Student: Which surface of the target does this minibinder cover?

Tutor: The target is a DNA-binding response regulator of the NarL/FixJ family. The binder's two helices lie across a partly hydrophobic helical patch, edged by charged residues and a proline-rich loop. Every structure and effect discussed here rests on computation, not measurement.

Student: The target sequence is: MSSVALIDDHESVRLGLSAALDAADFTVVFSGAGVAEYLEHRRRTASRPADVVLLDLTLGDGTTVTENVARLVADGSSVVIHSVADRPAAVREALVAGAAGVISKSSPLDDVLAAVRTVARGDALNNVEWASAIDGDRAFADAQLAAREREVLRLYATGLPLKAVAERLGVAYSTAKENITRIRVKYVEVGRPAPTKVDLLRRAMEDGIVLPPEDSPPEPTPPAEAVSSGP

The starting binder is: SDEIRRLRREIQLFRKFIRMAKEFLGILQRHLAEVLAKGEKTEQDREEIRFLRDWIVVARRKIARLQQALRRTKRELREALAQ

Modelled complex:
């Protein structure tokens, strides 16, 4: 259904991704080592741009990631960078140039497929998925907040009084309060209770709604290292 | 040139990350002020204060590192423009 182009200068990477994408009902329309090769292939075959291009951060052909992303975006594709997680400057360049997101080469294959699917639908990867793909962040149980609930949480977690949140959203105070109540219920349902406003800030940080800096402090409340996972 | 354009894009990105980190610091400070303003503090309140203060240290550290990187990148741009 959705079309994908693979651009990576390592054939083994391309073969593995192609097999996985085929099995996940994507159509791989190009697999090769360079952006120029892809664009020439498109012109020769009069084919449409791929819905998603999965682009290696470094191609070994002297091209820059900025140039490559810009060309692919201008051609009409959504670009997902497929990178080892040790190149933050190049990742920043790709985002500046218009990439829809980044996924680490060390990510489980299912996460790569999920990222491609998200971008194929026309959505950008959010900052939490971007940070997780680069830094290997821990997965948290998804509270499944609706879009309106995420917006309410984002504003409330900034420290605004609930009346100010309601004013910003153009809704009654009671409506904002109902949203906060539903948010708290959804967090309880996935085992991540948030009874206080600071707890909601913690959940917003965990879920990428509020973006902390890379370095995380020790968290004084979770006993996670000693308890449930067991060696 | 390509080097100058790359350095300018990097400067813009560092400025964006500094702005985001300063916004995050401001969020933490607003929450901390609210908890500190309570008269009677519970153990939950004391735990929240510790959480917020720990994150404020992290956020300030990150801002300082980003500002240092920005200054270095601006220096590189000035040197590239001077040739």
């Amino acid at each position: 259904m959705s079309s994908v182009a693979l651009i990576d200068d390592h054939e083994s990477v391309r073969l593995g991704l192609s097999a996985a994408l085929d099995a996940a009902d994507f159509t791989v329309v190009f697999s090769g080592a360079g952006v120029a090769e892809y664009l020439e292939h498109r012109r020769r075959t009069a084919s449409r741009p791929a819905d998603v291009v999965l682009l290696d951060l470094t191609l070994g052909d002297g091209t820059t990631v900025t140039e490559n992303v810009a060309r692919l975006v201008a051609d009409g594709s959504s670009v997902v960078i497929h990178s080892v997680a040790d190149r933050p400057a190049a990742v920043r360049e790709a985002l500046v140039a218009g990439a829809a997101g980044v996924i680490s080469k060390s990510s489980p294959l299912d996460d790569v497929l999920a990222a491609v699917r998200t971008v194929a639908r026309g959505d950008a990867l959010n900052n939490v998925e971007w940070a997780s793909a680069i830094d290997g962040d821990r997965a948290f149980a998804d509270a499944q907040l609706a879009a309106r609930e995420r917006e309410v949480l984002r504003l409330y977690a900034t420290g605004l009084p609930l009346k100010a949140v309601a004013e910003r959203l153009g809704v009654a105070y009671s409506t904002a309060k109902e949203n906060i109540t539903r948010i708290r219920v959804k967090y309880v349902e996935v085992g991540r209770p948030a009874p206080t406003k600071v707890d909601l800030l913690r959940r917003a940080m965990e879920d990428g709604i509020v973006l902390p800096p890379e370095d995380s402090p020790p968290e004084p409340t979770p006993p996670a290292e000693a308890v449930s996972s067991g060696p | 040139s390509d080097e100058i354009r790359r350095l300018r894009r990097e400067i813009q990105l560092f400025r964006k990350f500094i702005r985001m980190a300063k916004e995050f610091l401001g969020i933490l400070q607003r929450h901390l002020a609210e908890v500190l303003a309570k008269g009677e503090k519970t153990e939950q309140d004391r735990e929240e204060i510790r959480f917020l203060r720990d994150w404020i240290v992290v956020a300030r550290r990150k801002i300082a590192r980003l500002q240092q990187a920005l200054r270095r990148t601006k220096r590189e741009l000035r040197e590239a423009l001077a040739q």

Round one puts Arg6Ile and Phe24Tyr into the binder's first helix. What happens?

Tutor: Arg6 has no stable contact, while Phe24 nestles against target Met205, Val210, Leu211, Pro212 and Pro213. The variant ranks far lower than the start, which remains our baseline, the best design so far. No reliable pose emerges. A hydroxyl may suit that nonpolar site poorly, though neither substitution is isolated.

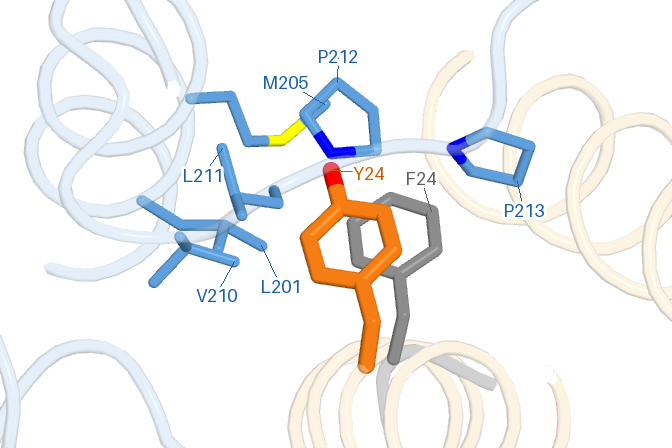
Phe24Tyr is shown near target Met205, Val210 and Pro212, with the old side chain gray, the new one orange and target residues blue. Here and below, any dashes link polar atoms that lie close in one sampled model; the text counts only contacts that most of the models share.

Student: What about Glu48Ile with Phe51Glu, on the second helix?

Tutor: Glu48 hydrogen-bonds to target Thr196, touches Val198 and lies near the like-charged Asp199. Phe51 rests on target Val198, Arg202 and Met205. The pair is predicted to be strongly deleterious, and the binder cannot be placed confidently. Losing a hydrogen bond and putting charge against nonpolar residues could both contribute.

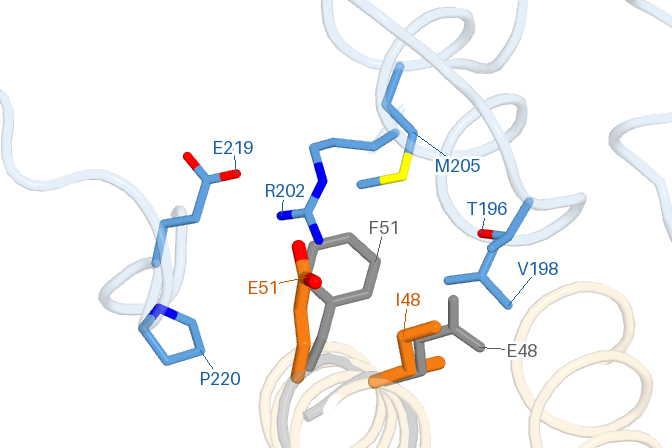
Glu48Ile and Phe51Glu appear with target Thr196, Val198, Arg202 and Met205.

Student: And Arg6Ala with Glu48Phe?

Tutor: These again replace an arginine without a steady partner and the glutamate bonded to target Thr196. The design ranks far lower, with no dependable pose. Phenylalanine cannot make that hydrogen bond, so the polar contact may matter.

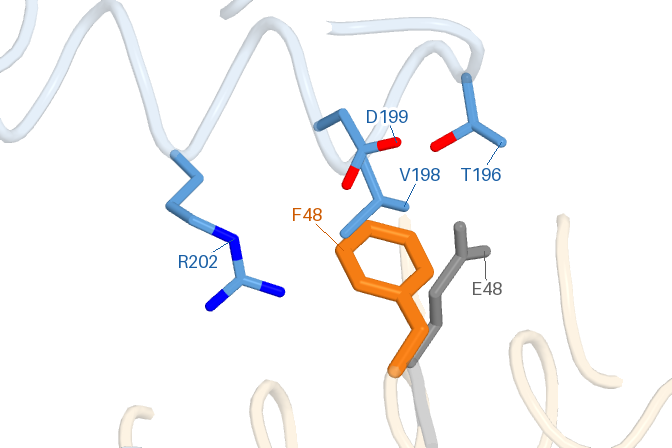
Glu48Phe is drawn beside target Thr196, Val198 and Asp199.

Student: How does Glu48Asp fare alone?

Tutor: It shortens the acid that meets target Thr196 and Val198. It ranks higher and becomes the baseline. Asp48 keeps both contacts and stays near target Asp199, while binder Gln44 now touches Thr196. The shorter side chain probably lets this end of the helix sit closer.

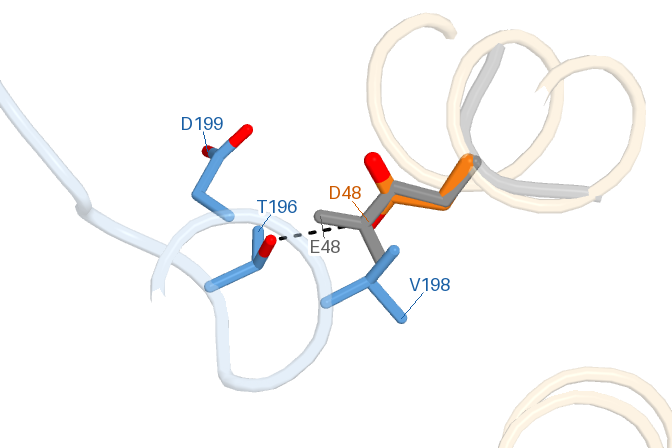
Glu48Asp is shown with target Thr196, Val198 and Asp199.

Student: What does Leu66Ile do?

Tutor: Leu66, on the second helix, has no lasting target contact. The substitution is predicted to be neutral and is not kept. The pose shifts, but isoleucine finds no partner either.

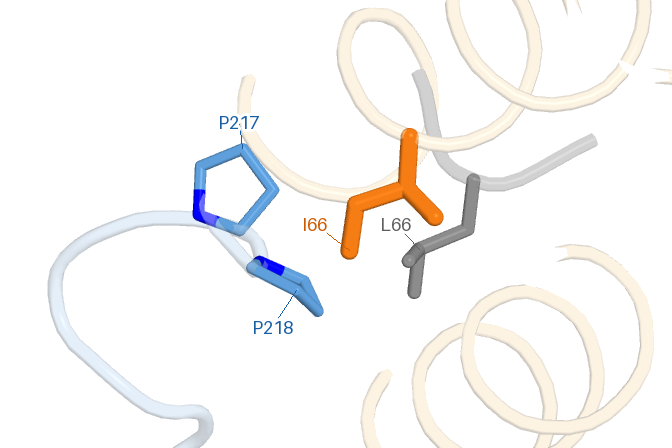
Leu66Ile appears with target Pro217 and Pro218.

Student: Round six combines Gln44His and Ile56Met. How does it rank?

Tutor: Gln44 touches target Thr196, and Ile56 has no steady partner. The pair ranks higher, so both carry forward. In a shifted pose, His44 retains the Thr196 contact and hydrogen-bonds to target Asp199, while Met56 stays unengaged. That suggests position 44 contributes, but the effects are not separated.

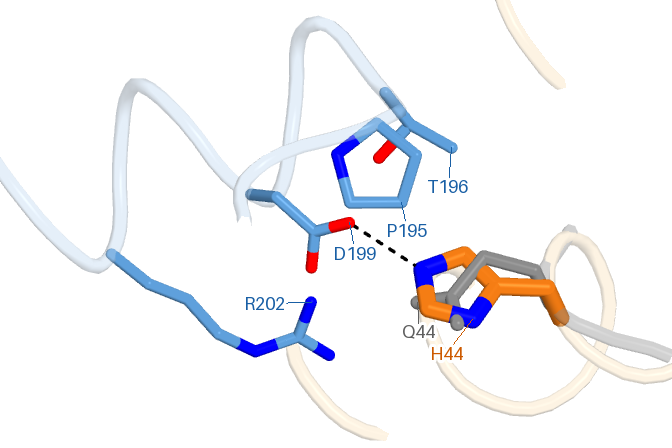
Gln44His is drawn near target Pro195, Thr196 and Asp199.

Student: What about Trp55Tyr with Val57Trp?

Tutor: In this baseline, Trp55 contacts target Arg92, Trp130, Ala133, Ile134 and Met205, and Val57 touches target Val96. The pair is expected to reduce affinity and is dropped. As the pose shifts, Tyr55 keeps only Met205, and Trp57 reaches target Val84 and Lys105. Contacts gained there and elsewhere may not replace the broad indole surface at 55.

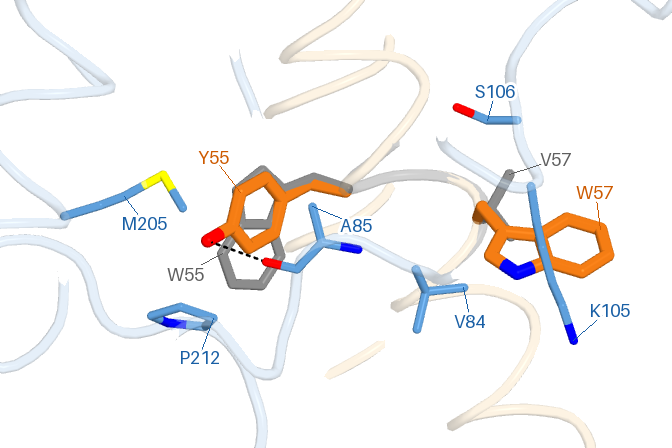
Trp55Tyr and Val57Trp are shown with target Val84, Lys105 and Met205.

Student: And His31Tyr with His44Gln?

Tutor: His31, on the first helix, hydrogen-bonds to the target backbone at Ala157 and Gly159 and touches Lys197 and Leu201. His44 meets target Thr196 and Asp199. This variant ranks far lower. The pose shifts, and Tyr31 loses the Gly159 bond, while Gln44 bonds to Asp199 but gives up histidine's packing. Tyrosine may be too bulky at 31, though either change could be costly.

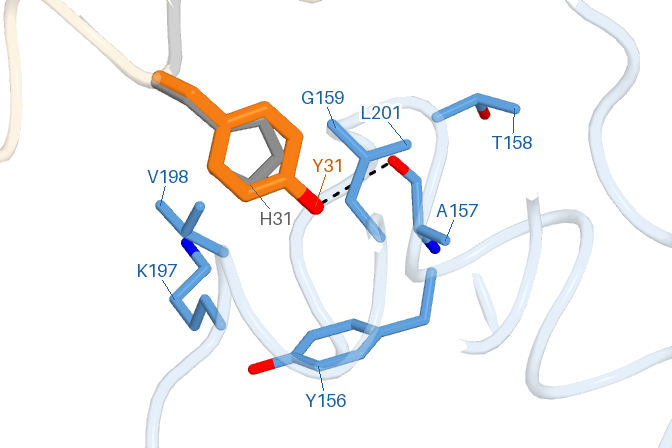
His31Tyr appears among target Ala157, Gly159, Lys197 and Leu201.

Student: What comes of Phe24Gly with Glu34Met?

Tutor: Phe24 now lies against target Trp130, Met205 and Pro212, and Glu34 forms a salt bridge with target Lys197. The pair is predicted to be deleterious. The binder adopts a different pose, where Gly24 has no stable contact and Met34 merely touches Lys197. Losing the ring, the charge pair or both probably explains it.

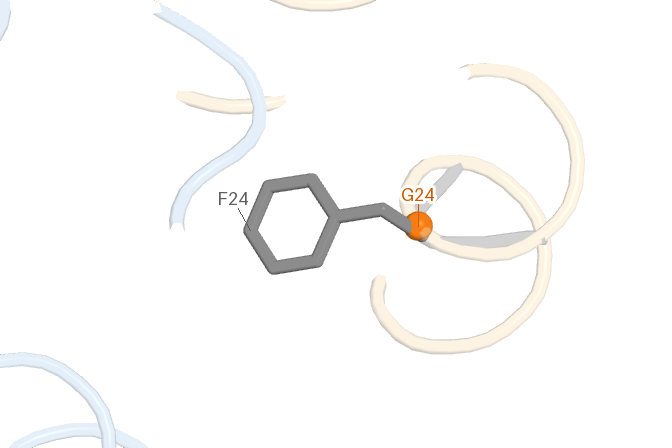
Phe24Gly is shown with no target residue near enough to draw.

Student: How about Gln12Val?

Tutor: Gln12, on the first helix, makes no persistent contact. The ranking is essentially unchanged, so the baseline stays. Valine also remains unengaged, despite a shift in pose.

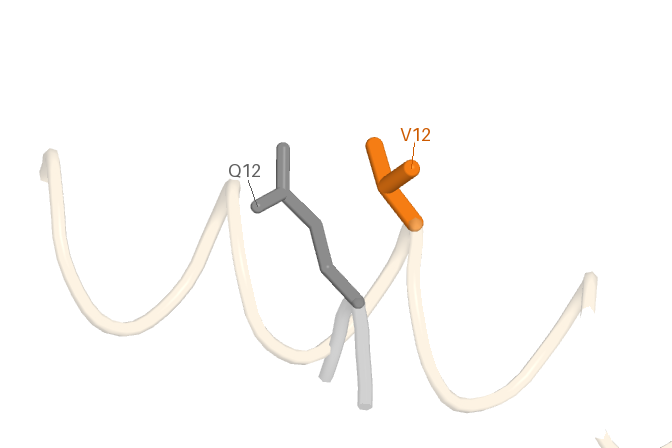
Gln12Val appears without any nearby target residue.

Student: And Ile27Leu?

Tutor: Ile27 leans on target Thr158. The substitution is predicted to be neutral and is not adopted. Leucine keeps that contact and adds target Leu201, so either aliphatic shape seems to fit.

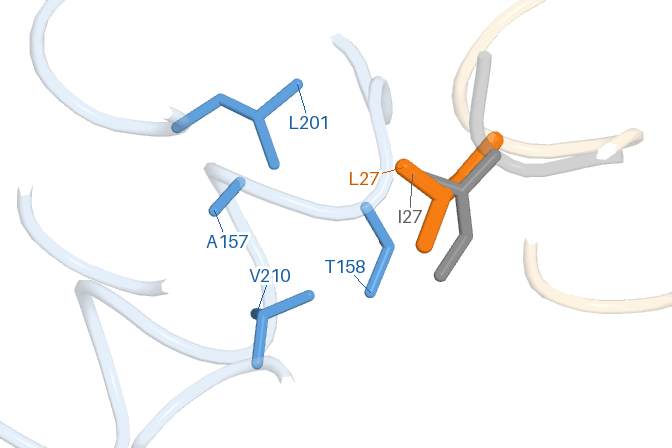
Ile27Leu is drawn beside target Thr158 and Leu201.

Student: Round twelve has Phe17Pro and Ala69Val. What follows?

Tutor: Phe17 touches target Pro217, and Ala69 touches target Asp123. The variant ranks about level with the baseline, which stays. Both contacts vanish in a shifted pose, suggesting they add little here. Proline usually disrupts helices, and the contacts do not explain why it is tolerated.

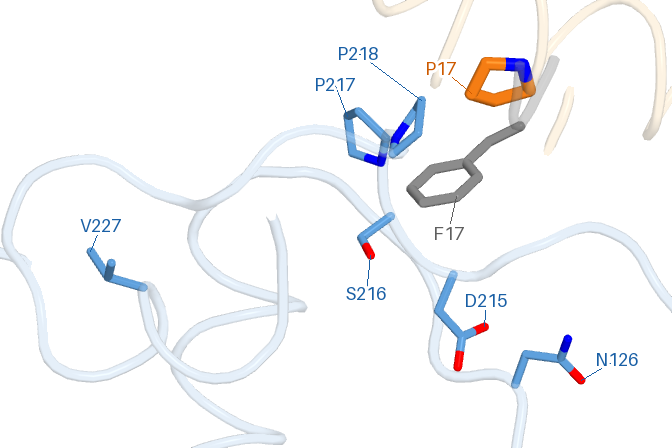
Phe17Pro is shown near target Ser216, Pro217 and Pro218.

Student: What about His31Ile with Phe51Tyr?

Tutor: His31 bonds to the target backbone at Ala157 and Gly159, and Phe51 covers target Val198, Arg202 and Met205. Little change in affinity is expected, and neither is kept. The pose shifts: Tyr51 holds the same partners, while Ile31 loses the bonds but touches target Gly159 and Leu201. Binder Arg6 also reaches target Ala74 and the like-charged Arg71. Packing may compensate for the missing bonds.

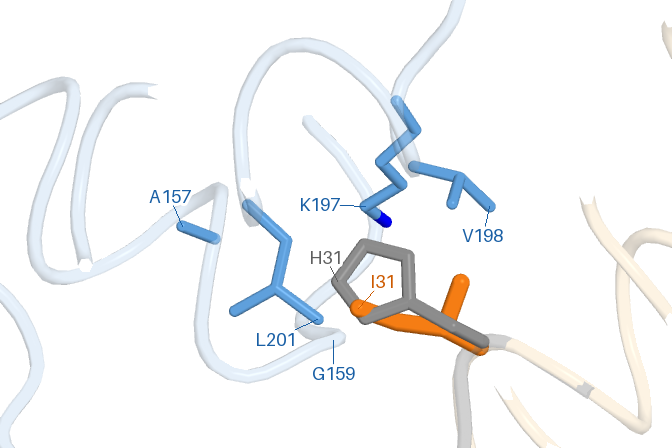
His31Ile appears with target Ala157, Gly159 and Leu201.

Student: And Phe24Val with Asp54Phe?

Tutor: Phe24 sits against target Trp130, Met205 and Pro212, and Asp54 touches target Val96. The pair ranks far lower. In the shifted pose, Val24 retains only Trp130, and Phe54 just grazes target Ala133. Valine is probably too small for the site, although the second substitution may share the blame.

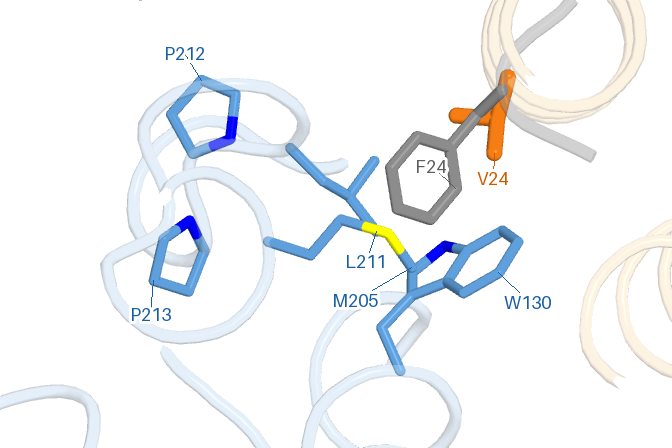
Phe24Val is drawn with target Trp130, Met205 and Pro212.

Student: How do Leu13Met and His44Tyr fare?

Tutor: Leu13 touches target Pro218, and His44 meets target Thr196 and Asp199. The pair is expected to enhance affinity and becomes the baseline. The pose shifts, placing Tyr44 on target Pro195 and Thr196, and Met13 on target Ala97. Binder Arg6 gains target Ala74, and binder Phe14 gains target Thr66 and Glu67. This broader packing plausibly outweighs losing the Asp199 hydrogen bond and a salt bridge between Asp48 and target Arg202. Neither substitution can be credited alone.

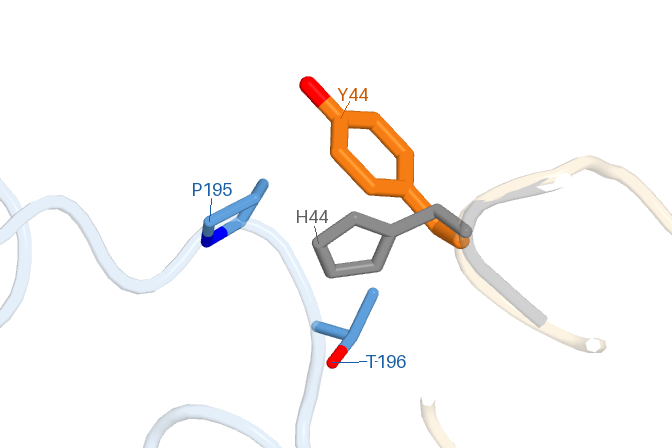
His44Tyr is shown beside target Pro195 and Thr196.

Student: What about Lys62Asn with Arg65Ser, on the second helix?

Tutor: Lys62 forms salt bridges with target Glu93 and Glu214, and Arg65 also pairs with Glu214. The variant ranks lower. With the pose shifted, Asn62 bonds to the target backbone at Leu125, Asn127 and Val128, and Ser65 only brushes target Ala124. Binder Phe14 and Phe17 lose contacts too. The positive charges likely help hold the binder against those glutamates.

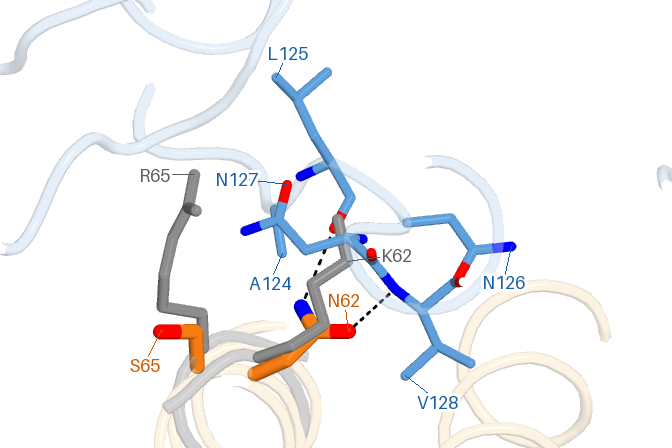
Lys62Asn and Arg65Ser appear with target Ala124, Leu125, Asn127 and Val128.

Student: And Asp54Trp with Arg72Asn?

Tutor: Asp54 now has no steady partner, while Arg72 pairs with target Glu67. The combination is predicted to be deleterious. Neither new residue engages the target, and the shifted pose costs binder Trp55 and Val58 their packing on target Glu214, and Lys62 its salt bridge there. The lost charge pairs may be responsible, but Trp54 could also contribute.

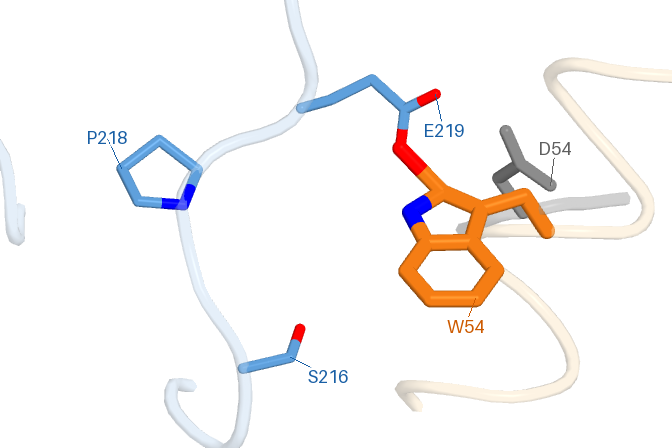
Asp54Trp is drawn with target Ser216, Pro218 and Glu219.

Student: Which design ranks highest overall?

Tutor: The one from round fifteen, carrying Leu13Met, Gln44Tyr, Glu48Asp and Ile56Met relative to the start. It ranks far higher than the start, and its interface is predicted with confidence.

Its sequence is: SDEIRRLRREIQMFRKFIRMAKEFLGILQRHLAEVLAKGEKTEYDREDIRFLRDWMVVARRKIARLQQALRRTKRELREALAQ

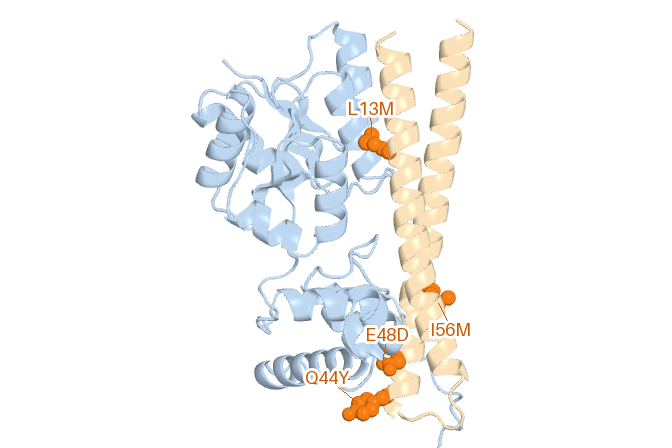
The whole complex shows the target in pale blue and the binder in pale orange, with side chains that differ from the start as orange spheres.

Student: So what does this target want from a binder?

Tutor: The predictions favor an aromatic core, with binder Phe24, Trp55 and phenylalanine or tyrosine at 51 covering target Met205 and its neighbors. Near target Thr196, they favor a short, hydrogen-bonding Asp48 and a ring at 44, with tyrosine ranking best in company with Met13. Position 31 appears to accept histidine or isoleucine, and 27 isoleucine or leucine. Around the rim, they favor complementary charges: Glu34 for target Lys197, Lys62 and Arg65 for target Glu214, and Arg72 for target Glu67.

They disfavor variants that shrink or hydroxylate Phe24, shrink Trp55, put a hydrophobe at 48, an acid at 51 or tyrosine at 31, or remove those rim charges. Most of these lessons are inferred from paired substitutions, and only Glu48Asp shows a predicted benefit on its own.